# Shaping a minibinder against AbiGII

An arginine stands out on the helical surface of the bacterial abortive infection protein AbiGII. In the starting complex with a 79-residue minibinder, it lies against a binder tyrosine and hydrogen-bonds to the binder's backbone. All structures and binding outcomes described here come from computation, and none has been measured.

Target sequence: MKLDLTTGDAITPREIEYTYLCIFSKKDIKIMAYPLETILAEKYETIIRRNITTTRMRDFYDLYILYKLKKDDIDYKILKEAIERTSEKRKSQEEMQDYEEIIEDIKEDSYLRSLWEVYFNENKYIGDLTFDRVVDVVIILSNRINEM

Starting binder: QIEYSEQEAIELAFIIVFGLLKNFPDGSGMSDEDAETYATLVTYAMAYFKYDPDDDDGEFEAYYKQSRKNAVATLNRLQ

Co-folded model of the target and the binder:
């Protein structure tokens, strides 16, 4: 049974910690949305935790597009805290500590690169977006949260 | 009226939704029409993040596609 999906409803098959925002409260319109940092944190954590076994190329795209469009709105203290909460819930703290090696392994993995090429060819609307460019966003976020 | 590709629609929705959260965190100062417009775009953006075609039996896909259709119609009215 699915719950009402009008806004940020938290009931999902995966364990995701949601922070709900009530954006609109006029005329009994109630909208709940995930903060930007929560979405980024969940995508980042999944990429690092799965390491080279990830098949979720959409997570790379989602990080890239959110960063491209909203990078000036990211609060990196909140992002770091969201990543820490997510990693504690999913028991991926060791992977988070090893992030430099994991990201390098991802960048060099030829199978992941081929999965991106398949994703790219099936989703032409993403333009000329290379695997290197989406991995660069993972690196940028990683550096920003670890320099604090 | 401009036809929006799916990529254009989601990118515009992201810009508006996350700009809204920055500029109107409690919805103060919005007309009823503006609130309904933003509700439609937020619904689409959140459905986009929740939709996983590899882990869906088709029920959420119909919801996601309807939310995209509503968002595109809304974006066209904003022209």

The binder's first helix covers target I65, L66 and L69, while its second runs from target I29 and I31 toward that arginine, R58. Each design modifies the best design so far, and replacements are carried forward only where stated.

## E36W

As for E36W, the binder is predicted to bind worse than the starting design. Binder E36, in helix 2, forms a salt bridge with target K27 and rests against I29. Tryptophan removes the charge and adds bulk, either of which may explain why the variant cannot be placed reliably.

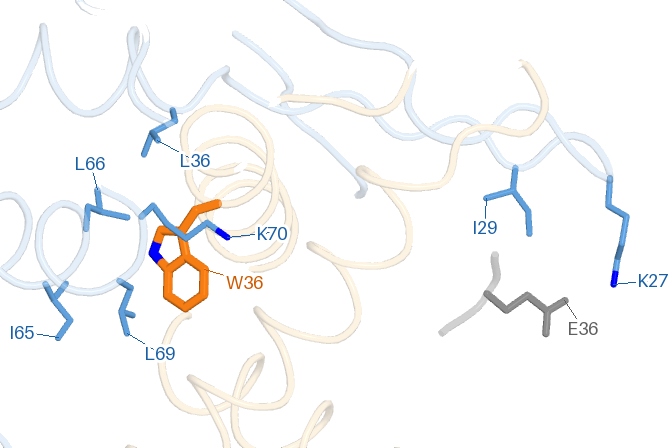
E36W overlaid on the earlier pose, with the old side chain gray, the new one orange and target residues, including K27 and I29, blue. In every panel, a dashed line is a polar contact in that particular model; the description keeps to bonds found in a majority of the models.

## A35Q

When A35Q is introduced, predicted binding declines. Binder A35, in helix 2, has no lasting contact with the target, and the glutamine variant has no dependable bound arrangement. The contacts do not explain the loss.

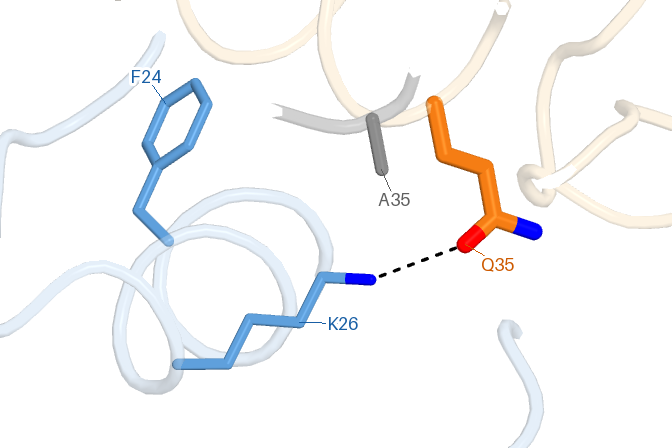
A35Q with target F24 and K26.

## K22Y

The consequence of K22Y is weaker computed binding. Binder K22, in helix 1, pairs with target D73. Tyrosine offers that carboxylate no positive charge, a plausible reason why the complex becomes uncertain.

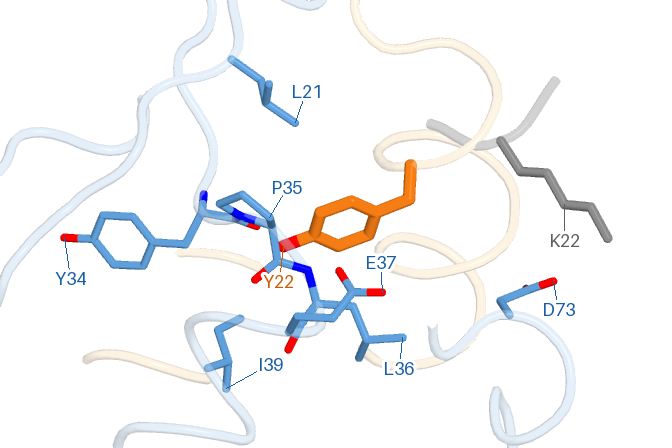
K22Y overlaid on the earlier pose, with target residues including L36, E37 and D73.

## E59Q/Y63V

Carrying E59Q/Y63V, the binder forms a modelled interaction that roughly matches that of the starting design. Both positions lie in helix 3 and lack persistent target contacts before and after replacement. The binder shifts and its Q7 meets target Y61, without evident benefit.

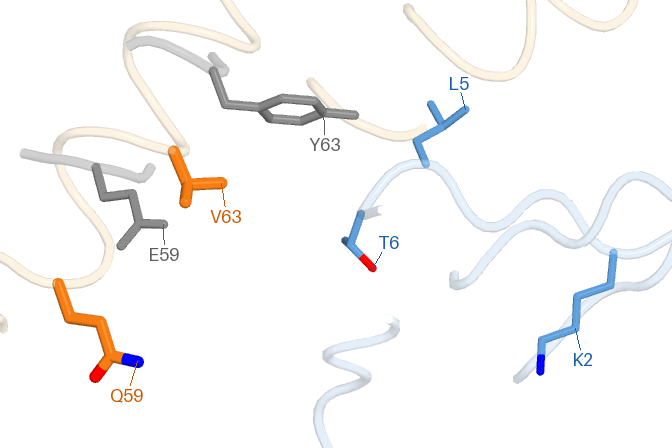
E59Q/Y63V with target K2, L5 and T6.

## F60V

With F60V, expected binding ends up about where it was. Neither side chain at this helix 3 position engages the target steadily. As the binder moves, its Q7 gains target Y61, its F14 leaves target I65, and its F18 leaves target L36 and L66. These changes may offset one another.

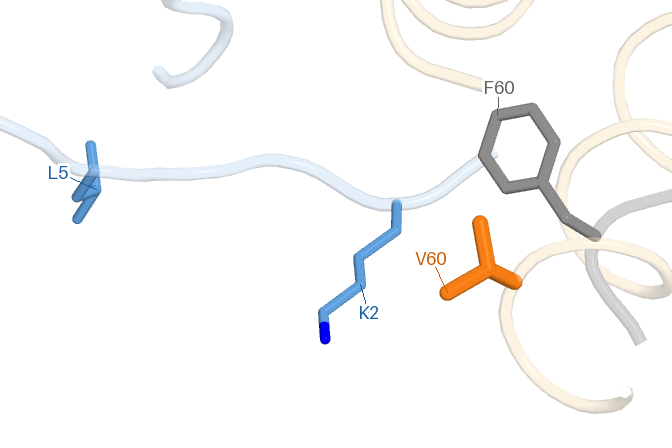
F60V with target K2 and L5.

## L12K

When L12K enters the starting design, predicted binding improves, making this the best design so far. Neither leucine nor lysine at this helix 1 position holds on to the target, so the effect is probably indirect.

The binder settles differently, with its Q7 lying against target Y61 and hydrogen-bonding to Y119 and N123. Binder Q7, F18 and E36 give up packing against target Y125, L36 and I29, respectively. Lysine may suit a solvent-facing position better than leucine, although the contacts do not establish this. L12K is carried forward.

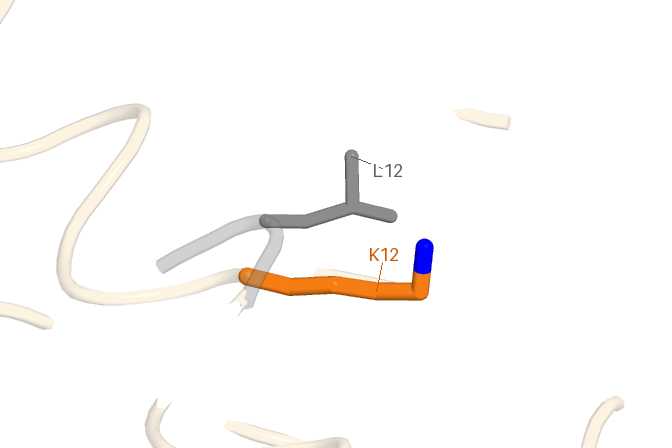
L12K, with no target residue near enough to draw.

## F49Y

The effect of F49Y is far worse computed binding than that of the L12K design. Binder F49, in helix 2, nestles among target I39, K43 and L66. Tyrosine adds only a hydroxyl, yet no reliable complex emerges. This largely nonpolar niche may lack the room or the hydrogen-bond partner that the hydroxyl needs.

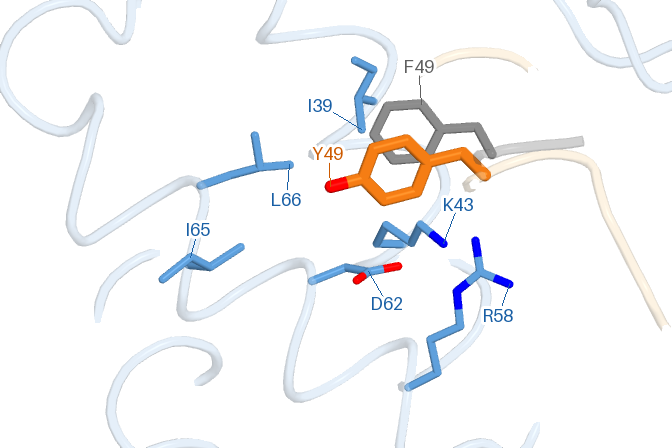
F49Y overlaid on the earlier pose, with target residues including I39, K43 and L66.

## D32Y/M46T

Carrying D32Y/M46T, the binder is predicted to interact far more weakly than the best design so far. In helix 2, binder D32 only grazes target F24, whereas binder M46 lies on target A33 and Y34. The variant's placement is unresolved. Short, branched threonine probably cannot match methionine's reach, but the tyrosine could also be responsible.

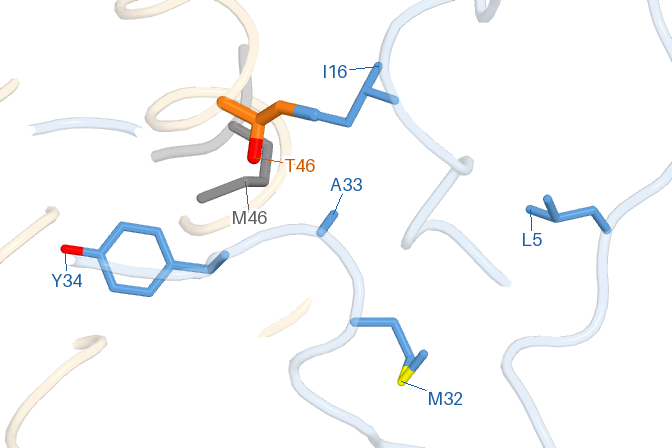
M46T with target residues including A33 and Y34.

## E11F/F49Y

As for E11F/F49Y, modelled binding ends up far worse. Binder E11, in helix 1, touches target I65, forms a salt bridge with K68 and hydrogen-bonds to Y125. Phenylalanine can supply neither polar interaction, and the variant finds no convincing position. Since F49Y alone produces a large loss, the cost of E11F remains unknown.

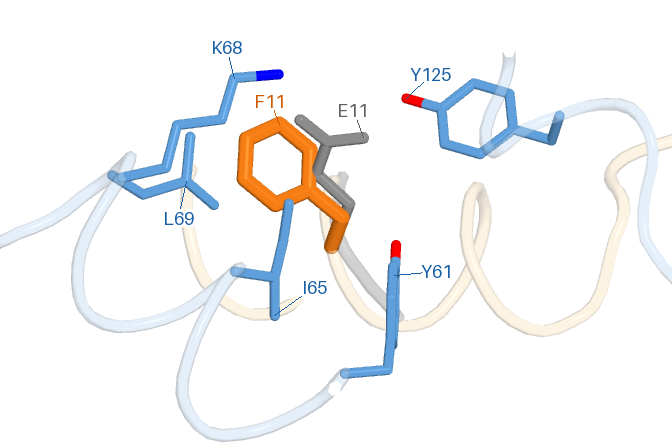
E11F overlaid on the earlier pose, with target residues including I65, K68 and Y125.

## D52P

When D52P is introduced, predicted binding falls sharply. Binder D52, in the loop after helix 2, forms a salt bridge with target R56. Proline removes the charge and restricts the backbone beside binder Y51, whose main chain bonds to target R58. Either effect could account for the poorly defined complex.

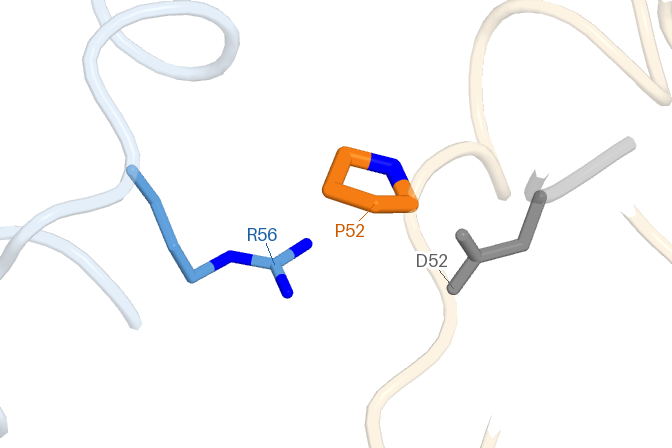
D52P with target R56.

## F24H

The result of F24H is a large drop in computed binding. Binder F24 sits in a loop and merely brushes target L21, so its contacts do not explain why the histidine variant lacks a credible placement. The phenylalanine might instead support the binder's own fold.

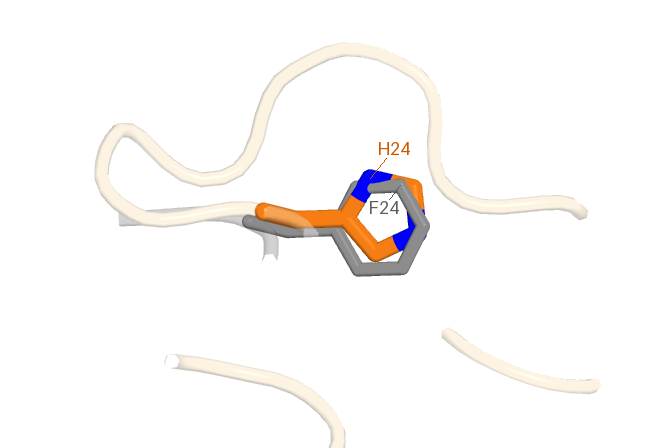
F24H overlaid on the earlier pose, with no target residue near enough to draw.

## Q7E/D52N

Carrying Q7E/D52N, the binder forms a far weaker predicted interaction than the best design so far. Binder Q7 hydrogen-bonds to target Y119 and N123, and glutamate exchanges its amide for a charged group that cannot donate such bonds. Asparagine at binder position 52 removes the charge facing target R56. The bound arrangement is uncertain, and the two effects cannot be separated.

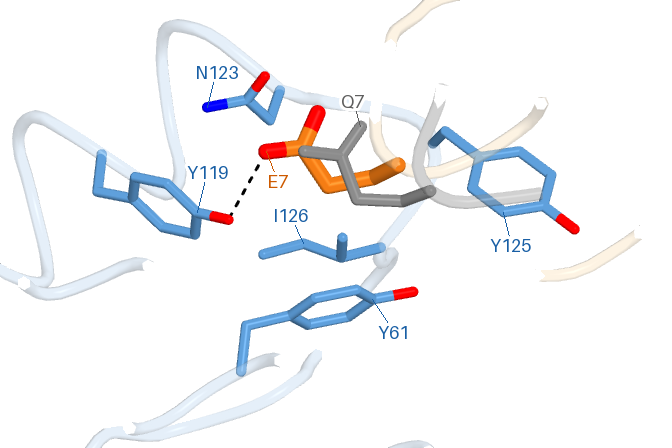
Q7E with target residues including Y61, Y119 and N123.

## Q7P

With Q7P, the binder is expected to bind far better, and the replacement joins L12K in the best design so far. Glutamine's hydrogen bonds to target Y119 and N123 disappear. Proline keeps the packing against target Y61 and N123, reaches I126, and accepts a backbone hydrogen bond from Y61. In the shifted complex, binder F18 gains target L69, while binder Y48 loses a hydrogen bond to target R58.

Proline is often tolerated in a helix's first turn, where its missing amide hydrogen costs little. Here it may steady the start of helix 1 while fitting a compact nonpolar ring against the target.

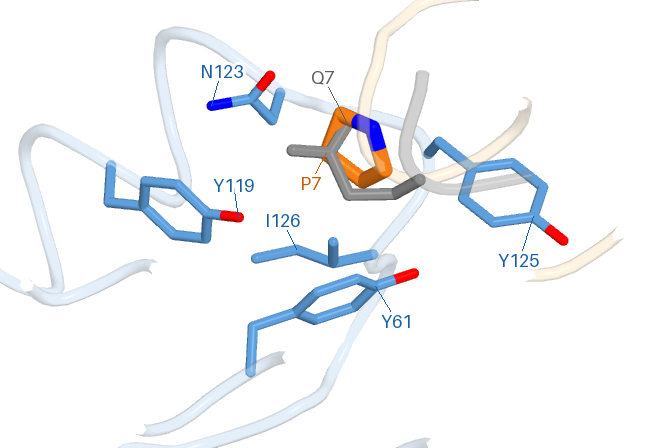
Q7P with target residues including Y61, N123 and I126.

## F14L/Y38I

When F14L/Y38I is added to L12K/Q7P, predicted binding improves, and both replacements are kept. In helix 1, binder F14 lies against target L66, whereas the new leucine meets target L69. Binder position 38, in helix 2, has no regular target partner as either residue. The binder shifts, and its F49 leaves target K43. Leucine may fit the aliphatic surface better, but neither replacement is tested alone.

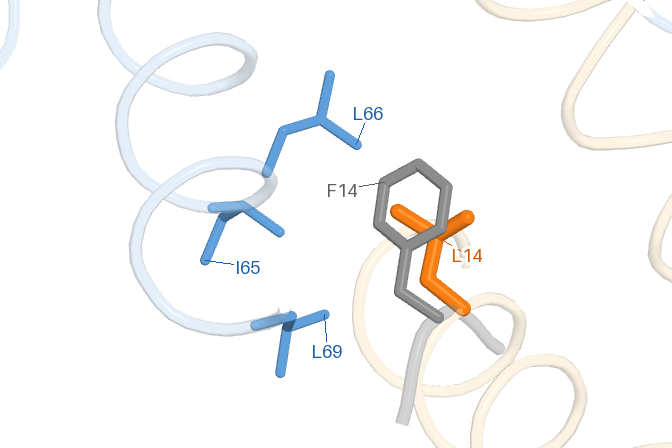
F14L with target I65, L66 and L69.

## A35M

The outcome of A35M is that computed binding holds about steady. Binder A35 skims target I29, while methionine makes similarly faint contact with target M1 and L3. The complex adjusts and binder V42 reaches target L5, apparently adding too little to matter. Alanine stays.

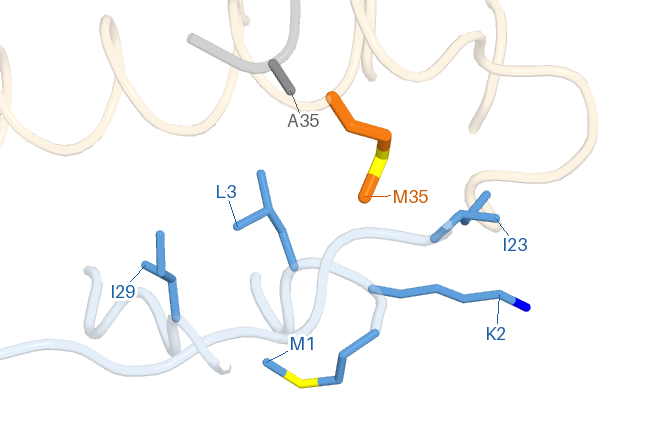
A35M with target residues including M1, L3 and I29.

## S5I/E8F

Carrying S5I/E8F, the binder forms a weaker modelled interaction than the best design so far. Binder S5, just before helix 1, scarcely reaches target N123 and Y125, and isoleucine packs against both. However, binder E8 rests on target Y125 and phenylalanine does not stay there. The shifted binder also loses the backbone bond from its Y51 to target R58. These losses may outweigh the new packing.

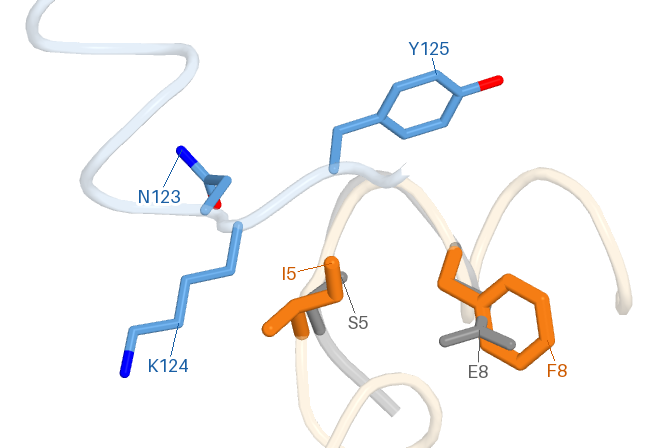
S5I/E8F with target N123, K124 and Y125.

## L14Q/Y48Q

As for L14Q/Y48Q, predicted binding ends up far worse. Binder L14 contacts target L69. Binder Y48, in helix 2, lies against target R58 and D62, bonding to the former through its backbone and the latter through its side chain. Flexible, polar glutamine is probably a poor substitute for either packing surface, but with both replaced and no trustworthy complex, the loss cannot be apportioned.

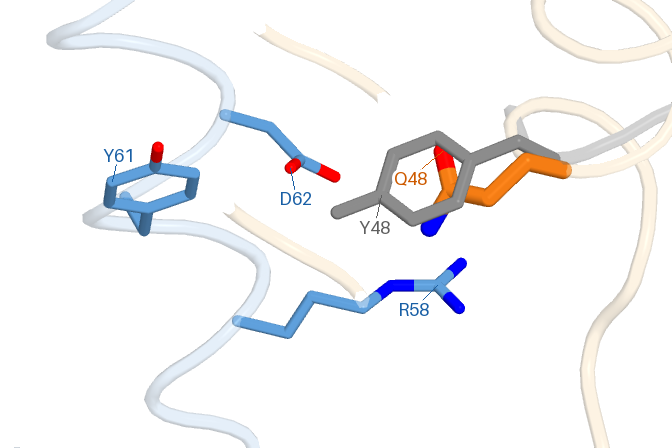
Y48Q overlaid on the earlier pose, with target R58, Y61 and D62.

## Q7P/L12K/F14L/Y38I

The best design overall carries Q7P/L12K/F14L/Y38I. It is predicted to bind far better than the starting design, through a confidently modelled interface.

Final binder: QIEYSEPEAIEKALIIVFGLLKNFPDGSGMSDEDAETIATLVTYAMAYFKYDPDDDDGEFEAYYKQSRKNAVATLNRLQ

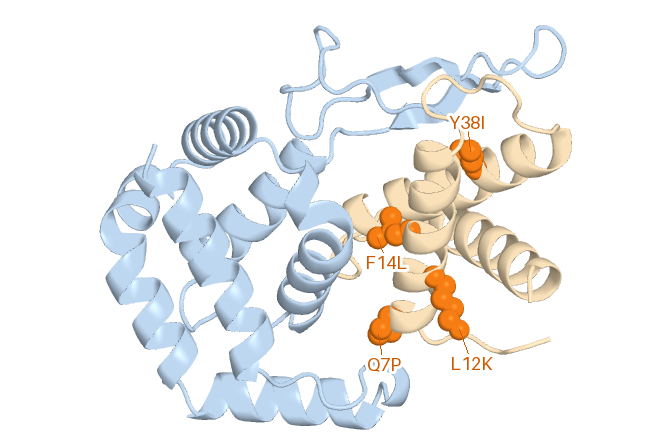
The final complex, with the target pale blue, the binder pale orange and the side chains of Q7P/L12K/F14L/Y38I as orange spheres.

## What AbiGII wants from a binder

Along helix 1, the predictions favor proline at binder position 7, against target Y61, N123 and I126, and nonpolar side chains at binder positions 14, 15 and 18 around target L69. Binder E8 and E11 meet target Y125, and E11 also pairs with target K68. Lysine is preferred to leucine at binder position 12, while L14 and I38 are supported only as a pair.

Along helix 2 and the following loop, the favored binder lays A39, V42 and M46 over the target stretch from I29 to Y34. It keeps phenylalanine at position 49 against target I39 and L66, tyrosine at 48 beside target D62, and aspartate at 52 opposite target R56. The backbones of binder Y48 and Y51 hold target R58.

The predictions argue against a hydroxyl on binder F49, histidine at 24, proline at 52 and, in the starting design, glutamine at 35 or aromatics in place of K22 and E36. They also disfavor the paired replacements that shorten binder M46, remove the ring of Y48 or make positions 5 and 8 hydrophobic.